The target is the TATA-box-binding protein 2-like of Panonychus citri.

Target sequence: MVLIEDIVVNNIVMSFKLNDKLDRVKVKESFPSVDYPKRFSGGILKLDGGCLLIFNSGKINVTGVKSYEAAFNLIDKFCDIYPDNLYKTEAKVVNIVAHSRLITNFIYSRLDSFPYCSYEPELFPGVHVKVDNSNVIFIIFKRTGRVTVTGIRDIIELNKYFDLFKRIYRA

Starting minibinder: MNEEKIIQLFKLATILFDEARSNGDKELAEFGKALIREAFKYIKEYPEDEVLPEEIQIAYQTVKAARSKYKDFKIDEQ

This is the structural model for those sequences.
Amino acid sequence: MVLIEDIVVNNIVMSFKLNDKLDRVKVKESFPSVDYPKRFSGGILKLDGGCLLIFNSGKINVTGVKSYEAAFNLIDKFCDIYPDNLYKTEAKVVNIVAHSRLITNFIYSRLDSFPYCSYEPELFPGVHVKVDNSNVIFIIFKRTGRVTVTGIRDIIELNKYFDLFKRIYRA
Amino acid sequence: MNEEKIIQLFKLATILFDEARSNGDKELAEFGKALIREAFKYIKEYPEDEVLPEEIQIAYQTVKAARSKYKDFKIDEQ
């Protein structure tokens, strides 16, 4: 029997498209703390614990949030403060990172059951496994039993992917 | 080629800082810092005046947020 703790979302990256291009002068007037680094293509705005990457094209990426609601609230706040009439025309989930933890001790021999497993501790301290042919990767930290998943693009699928992980791990 | 490698290094570093924060593991945080340094070695191959790809910016800001949360955890642990 493989028991894990409740699944916790670490981070969500979302990409939004607005109805119009953005003017850097108006962005800076609206949000004086915005930073436009020379080496980056857009503005960087830290807002309410999250981070917005603001591109002249009207694309905005939100990172550093743990729910879709948090991301939508940040983009809505940005649109409300910007002086022109802005609204979202598209929203896309780019990546979800979440974790759980094995309640029992890690069993190294169970790694043989995964269709993909890579463990090179001199290069990365976690064990990389896959449960299918998708881009979803699980990372297991052997000392703590922490299991982190990355590459998920739909929050509804978190339970499915952890269920697949559990089935393979206990097989 | 370099774009994908840089993005992967930043994403892995993000995971390391999250794990380091969860269990107070300073060694994982040092690994995360090393991955960031490695990513910047590849970034230096871009001309200094060239705007970096958008996906690199997203990944970099994500790892910065994770590292900042790790630093805040250490302060509160004191």

All structures and outcomes here are computed predictions, and none has been tested by experiment.

## Variant 1: V51Y

Q: What happens when V51, in the loop before the binder's third helix, becomes tyrosine?

A: V51Y is predicted to bind more tightly than the start and becomes the incumbent, the design on which later replacements build. Valine rests against the target's F40 and S41. Tyrosine keeps both and also reaches target R39, so its larger ring probably helps by covering more of this target loop. Elsewhere, binder R21 is no longer near the like-charged target K66, and binder E48 loses a backbone hydrogen bond to R39.

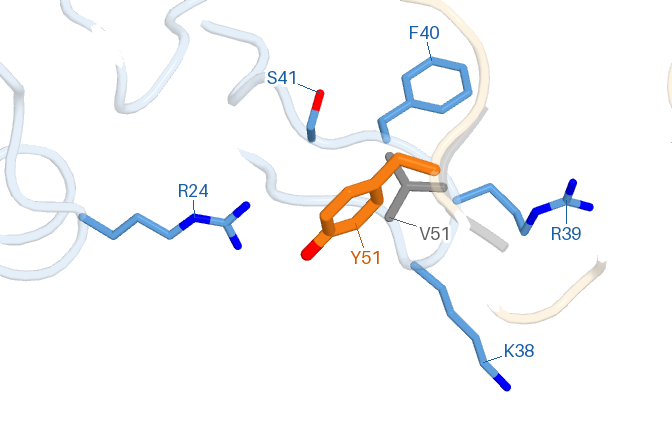
V51Y, with the old side chain in gray, the new one in orange, and target residues including R39, F40 and S41 in blue. Each close-up shows one of several predicted models, with close polar atoms joined by dashes; a bond that most other predictions lack is treated as absent in the text.

## Variant 2: E50W

Q: What does tryptophan do next door, at binder E50?

A: E50W leaves predicted binding about the same and is not kept. Glutamate only grazes the target's R39, and tryptophan does no more, so the extra bulk appears to go unused.

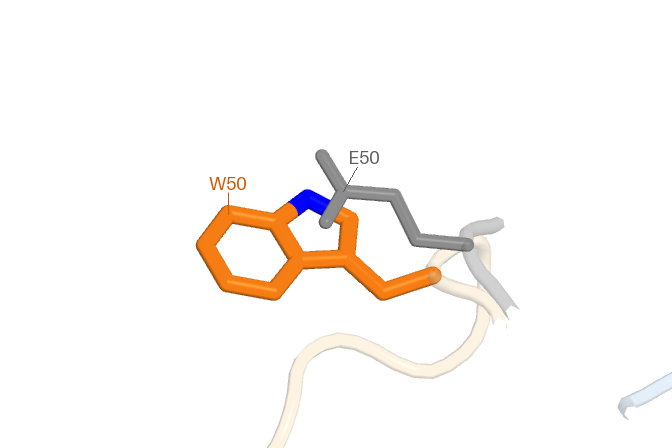
E50W, with no target residue near enough to be drawn.

## Variant 3: E48Q

Q: What if E48, in the same binder loop, becomes neutral glutamine?

A: The prediction puts E48Q level with the incumbent, which stays. A glancing contact with the target's R39 becomes a hydrogen bond, but losing a negative charge near that arginine may offset the gain.

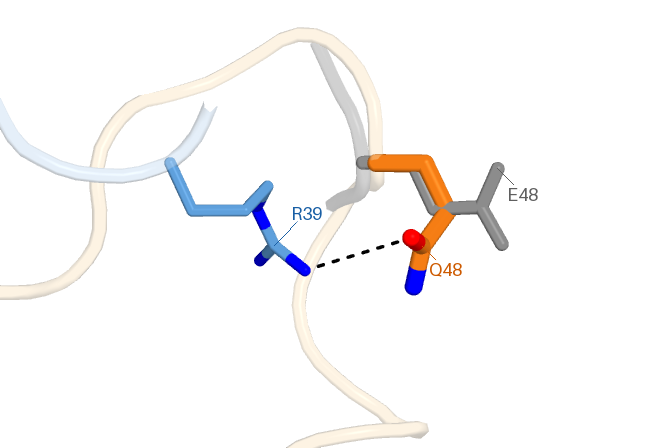
E48Q beside target R39.

## Variant 4: L16Q

Q: How does glutamine fare in place of L16 on the binder's first helix?

A: L16Q is predicted to impair binding, so leucine stays. Leucine nestles among the target's F124, P125 and F141, whereas glutamine keeps only the proline. A polar amide is probably a poor match for this oily patch. Farther away, binder T62 loses its hydrogen bond to target T63.

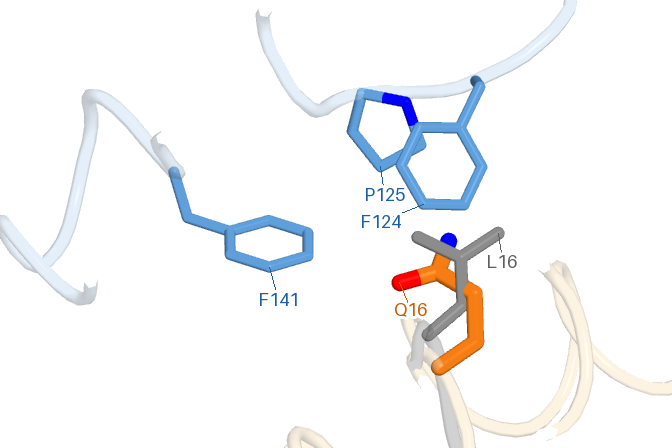
L16Q with target F124, P125 and F141.

## Variant 5: Q57E

Q: Does it matter if Q57, on the binder's third helix, becomes glutamate?

A: Q57E makes no clear difference to predicted binding and is set aside. Glutamine lies against the target's F40 and hydrogen bonds to S41 and G42. Glutamate gives up those bonds, keeps F40 and adds target I44 and L53, apparently an even trade.

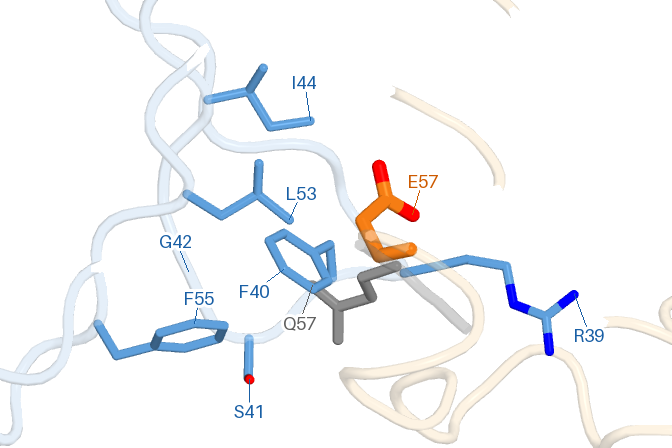
Q57E among target residues including F40, S41, G42, I44 and L53.

## Variant 6: S22D

Q: What comes of aspartate at S22 on the binder's first helix?

A: S22D comes out ahead in the prediction and joins Y51 in the incumbent. Serine's hydrogen bond to the target's R146 becomes a salt bridge. Pairing the positive arginine with a full negative charge is the likely benefit.

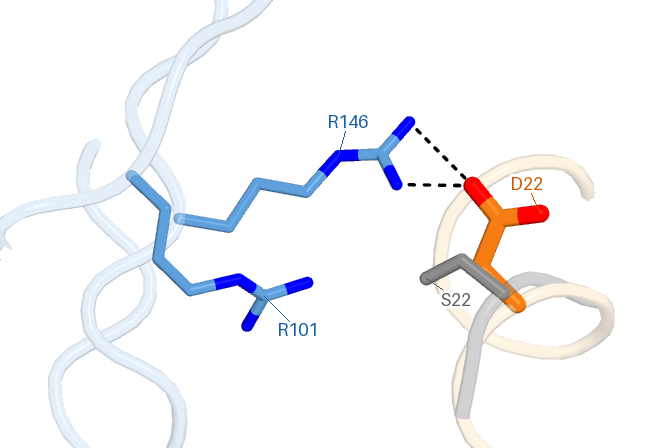
S22D with target R101 and R146.

## Variant 7: K11F

Q: And phenylalanine at K11, earlier in that binder helix?

A: With K11F the design is predicted to bind worse, and lysine is retained. Lysine brushes the target's N95, while phenylalanine finds no lasting partner. The cost may be indirect: although binder Q57 and Q61 gain hydrogen bonds, Q61 leaves target I44 and binder T62 loses its bond to target T63.

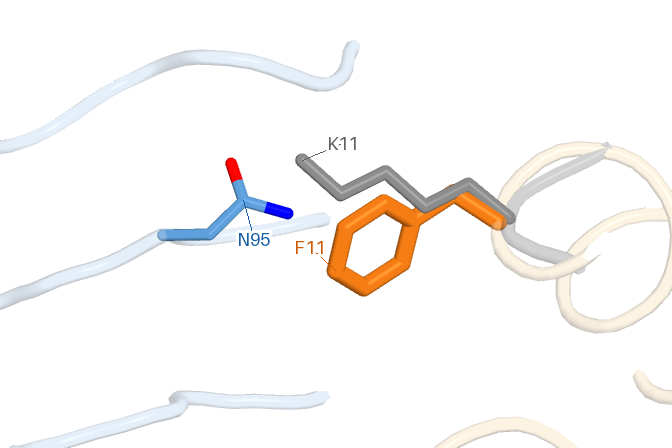
K11F near target N95.

## Variant 8: E54F

Q: What happens when phenylalanine replaces E54 on the binder's third helix?

A: E54F falls far behind in the prediction and is dropped. Glutamate both leans on the target's F55 and forms a salt bridge with its K59. Phenylalanine touches the same residues but cannot pair with the charge, which suggests that the salt bridge matters greatly. Binder I15 also loses contact with target I139.

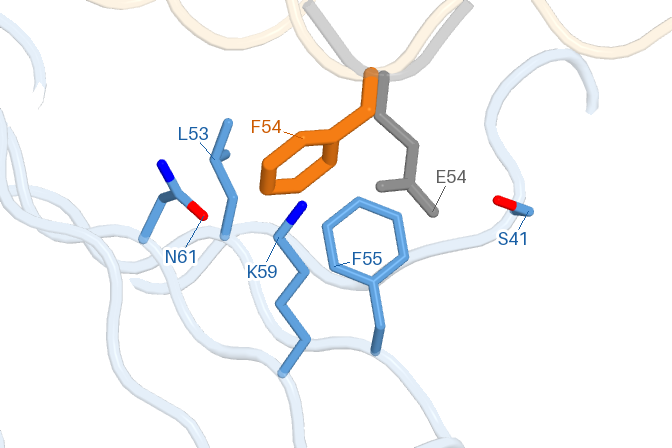
E54F with target residues including F55 and K59.

## Variant 9: L28V

Q: How does the smaller valine do at L28 on the binder's second helix?

A: L28V is predicted to improve binding and is carried forward. Both side chains sit against the target's P125, so that contact alone does not explain the result. Binder F31 now meets target E122, and binder D22 fits more closely against target R146, hinting that valine lets the helices settle differently.

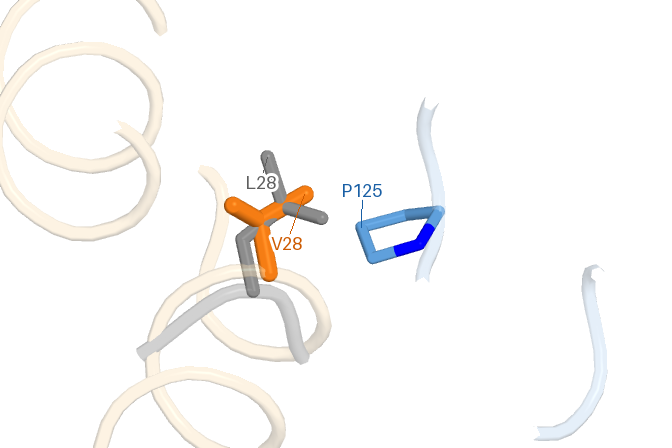
L28V beside target P125.

## Variant 10: Y51G

Q: What if the binder's loop residue Y51 becomes glycine?

A: Y51G is predicted to bind much more weakly, so the incumbent stands. Tyrosine covers the target's F40 and S41, which glycine hardly reaches. Binder P47 and L52 also lose contacts with target R39, and binder E55 loses its salt bridge to target K59. Glycine's flexibility may loosen this whole stretch.

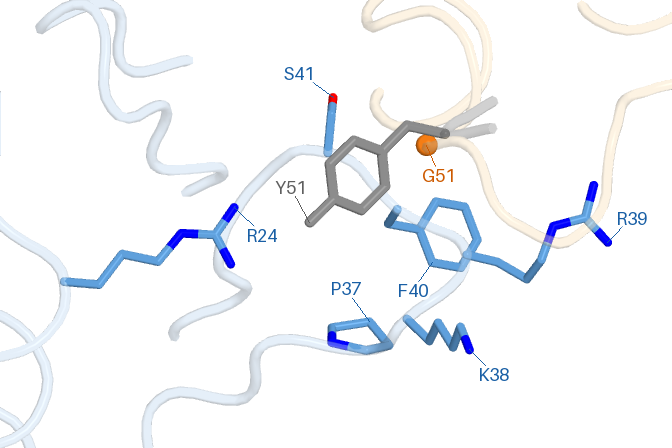
Y51G with target residues including R39, F40 and S41.

## Variant 11: Y51E

Q: How does glutamate compare with tyrosine at that position?

A: Y51E comes out behind in the prediction, and tyrosine stays. Glutamate reaches the target's S41 but not F40, and binder I56 loses F40 too. With valine, glycine and glutamate all trailing tyrosine, the position seems to prefer a large aromatic side chain.

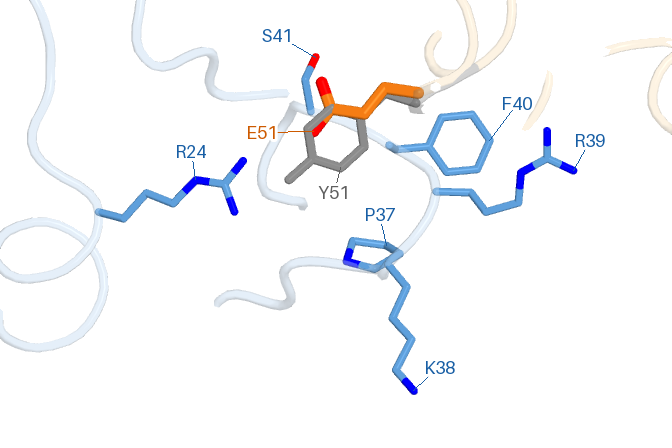
Y51E with target R24 and the loop from P37 to S41.

## Variant 12: D22E

Q: What does lengthening D22 to glutamate do on the binder's first helix?

A: Predicted binding is weaker with D22E, so aspartate remains. Glutamate still lies against the target's R146, but the salt bridge is gone. The charge is unchanged, so the extra carbon probably puts the carboxylate out of position. Binder L52 and I56 also slip off target F40.

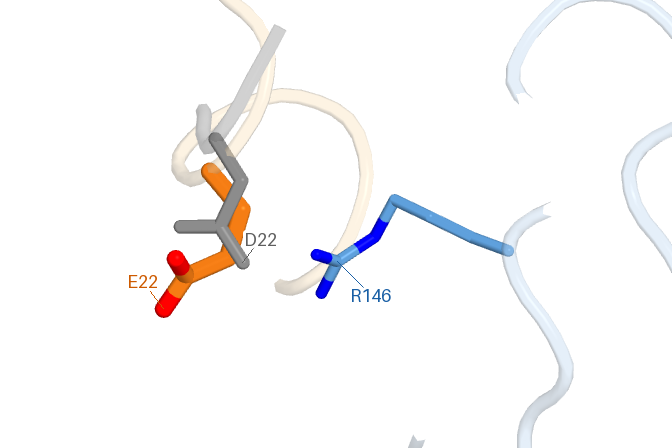
D22E beside target R146.

## Variant 13: I58T and A59F

Q: What happens when I58T and A59F are made together on the binder's third helix?

A: The pair is predicted to bind better, and both replacements enter the incumbent. Threonine keeps isoleucine's contacts with the target's L53 and N61 and adds a hydrogen bond to N61. Where alanine had no lasting contact, phenylalanine reaches V13, V94 and N95 on the target's strands, and binder K11 now rests on N95 as well. The polar bond and the added nonpolar surface could each help, but neither replacement is tested alone.

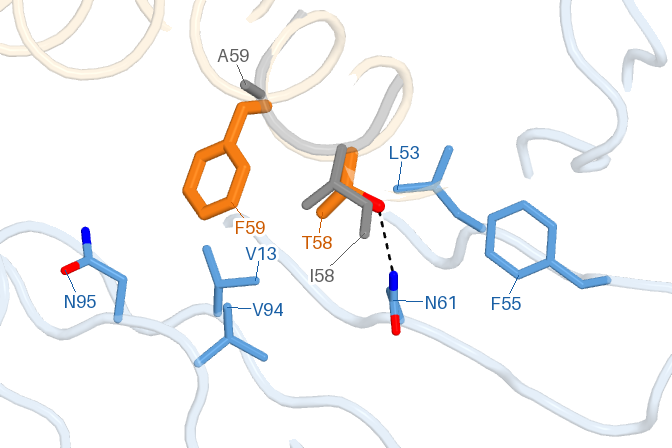
I58T and A59F with target residues including V13, L53, N61, V94 and N95.

## Variant 14: Q61L

Q: How does leucine fare at Q61, farther along the same binder helix?

A: Q61L ties with the incumbent in the prediction and is not adopted. Both residues touch the target's I44, but leucine exchanges target L53 for C51 and T63. Binder I15 gains target V97 while binder L52 and I56 lose target F40, so gains and losses may cancel.

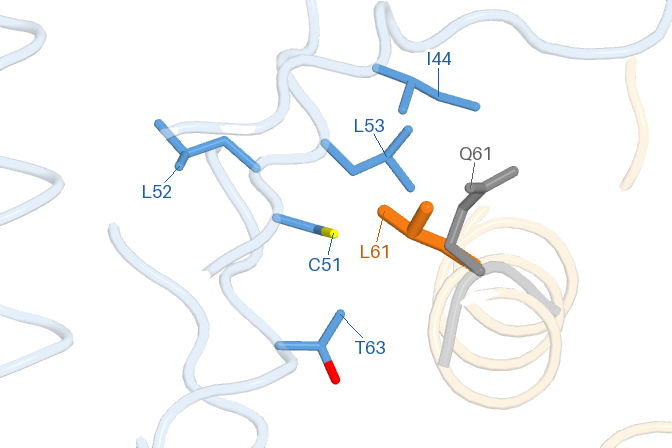
Q61L with target residues including I44, C51, L53 and T63.

## Variant 15: K11Q and F59L

Q: What is the effect of K11Q on the binder's first helix together with F59L on its third?

A: This variant is predicted to bind far worse, and neither replacement is kept. Leucine loses phenylalanine's hold on the target's V13, V94 and N95, and glutamine only skims N95, where lysine had rested. Losing the ring is a plausible cause, though its share cannot be separated from that of K11Q.

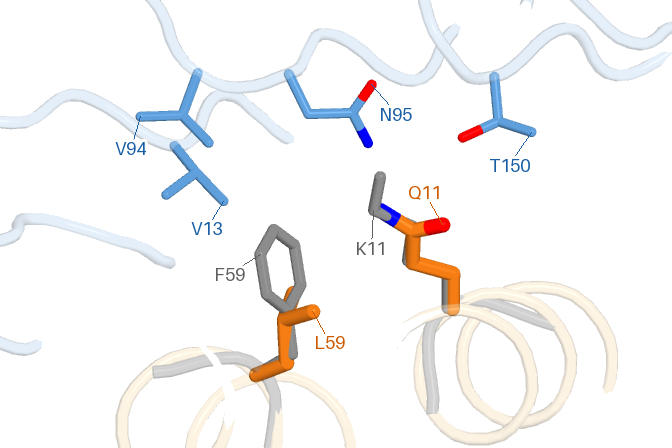
F59L and K11Q with target V13, V94, N95 and T150.

## Variant 16: L35H

Q: What if histidine replaces L35 on the binder's second helix?

A: Predicted binding is essentially unchanged by L35H, so leucine stays. Either side chain lies against the target's F124, suggesting that histidine's flat ring can supply a comparable surface despite being more polar.

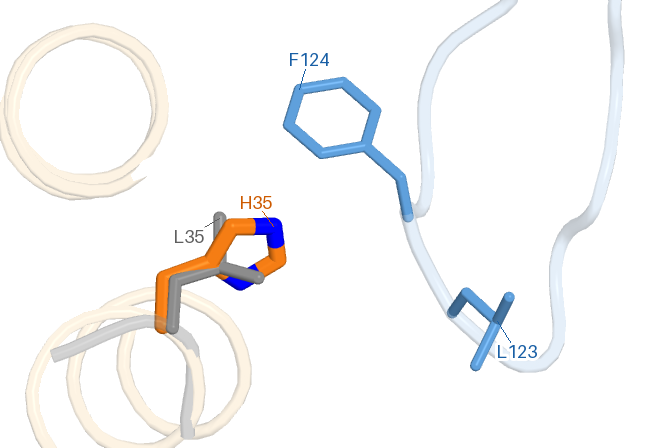
L35H with target L123 and F124.

## Variant 17: L35H and Q61L

Q: How do the binder replacements L35H and Q61L behave in combination?

A: Together they finish about even in the prediction, and the incumbent holds. Histidine now only brushes the target's L123 and F124, while L61 again trades target L53 for C51 and T63. Binder D18 gains a hydrogen bond to target N10, but binder L52 and I56 lose target F40. The contacts seem to shift without net benefit.

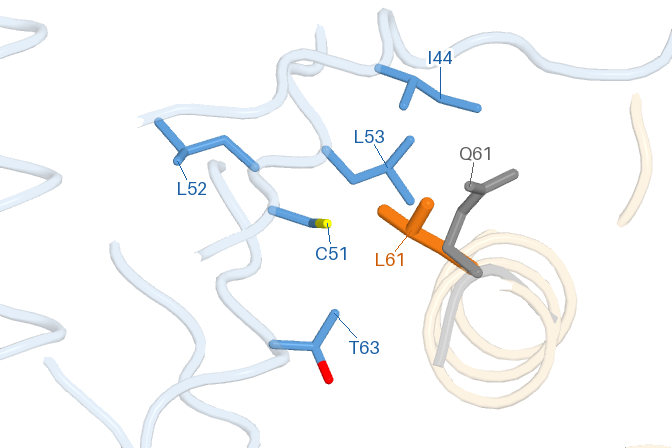
Q61L in the combined variant, with target I44, C51, L52, L53 and T63.

## Variant 18: E30D

Q: What follows from shortening E30 to aspartate on the binder's second helix?

A: E30D is predicted to bind about as well as the incumbent and is left out. Neither residue makes lasting contact with the target and the charge is the same, so the interface probably feels little change.

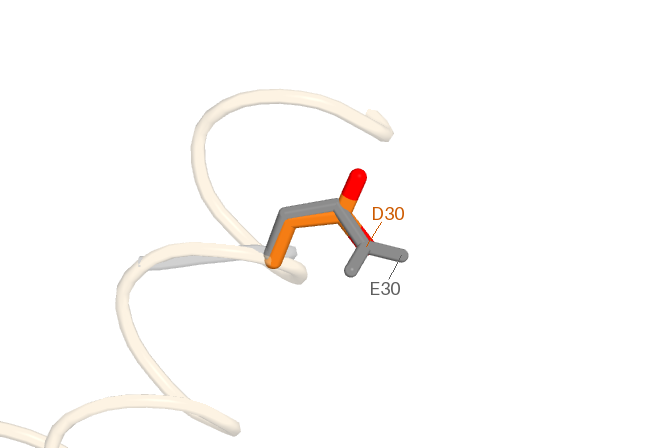
E30D, with no target residue close enough to show.

## The resulting design

The best design overall is variant 13, which carries S22D, L28V, V51Y, I58T and A59F. It comes out far ahead of the start in the prediction, with a confidently modelled interface.

Final sequence: MNEEKIIQLFKLATILFDEARDNGDKEVAEFGKALIREAFKYIKEYPEDEYLPEEIQTFYQTVKAARSKYKDFKIDEQ

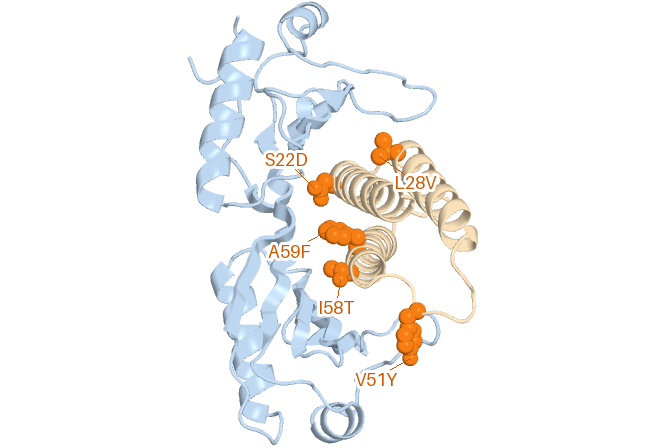
The final complex, with the target in pale blue, the binder in pale orange, and side chains that differ from the start as orange spheres.

## What this target wants

The predictions favor nonpolar side chains on the target's exposed hydrophobic patches. Binder L12, I15, L16, V28, F31 and L35 cover the area around target F124, P125 and F141. Here leucine beats glutamine at position 16, valine beats leucine at 28, and 35 tolerates histidine. The target's R39 to S41 loop favors an aromatic residue at binder position 51, supported by L52. On the target's strands, binder T58 and F59 are favored as a pair, offering a hydrogen bond to N61 and a ring against V13 and V94.

They also favor well-placed acids: aspartate at binder position 22 for target R146, and glutamate at 54 for target K59. Length appears to count as well as charge, since glutamate at 22 loses the salt bridge.

The predictions argue against removing the ring at binder position 51, swapping the acid at 54 for a ring, putting phenylalanine at 11, or combining K11Q with F59L. The replacements tried at binder positions 30, 48, 50, 57 and 61 leave predicted binding about where it was, even when they create new contacts.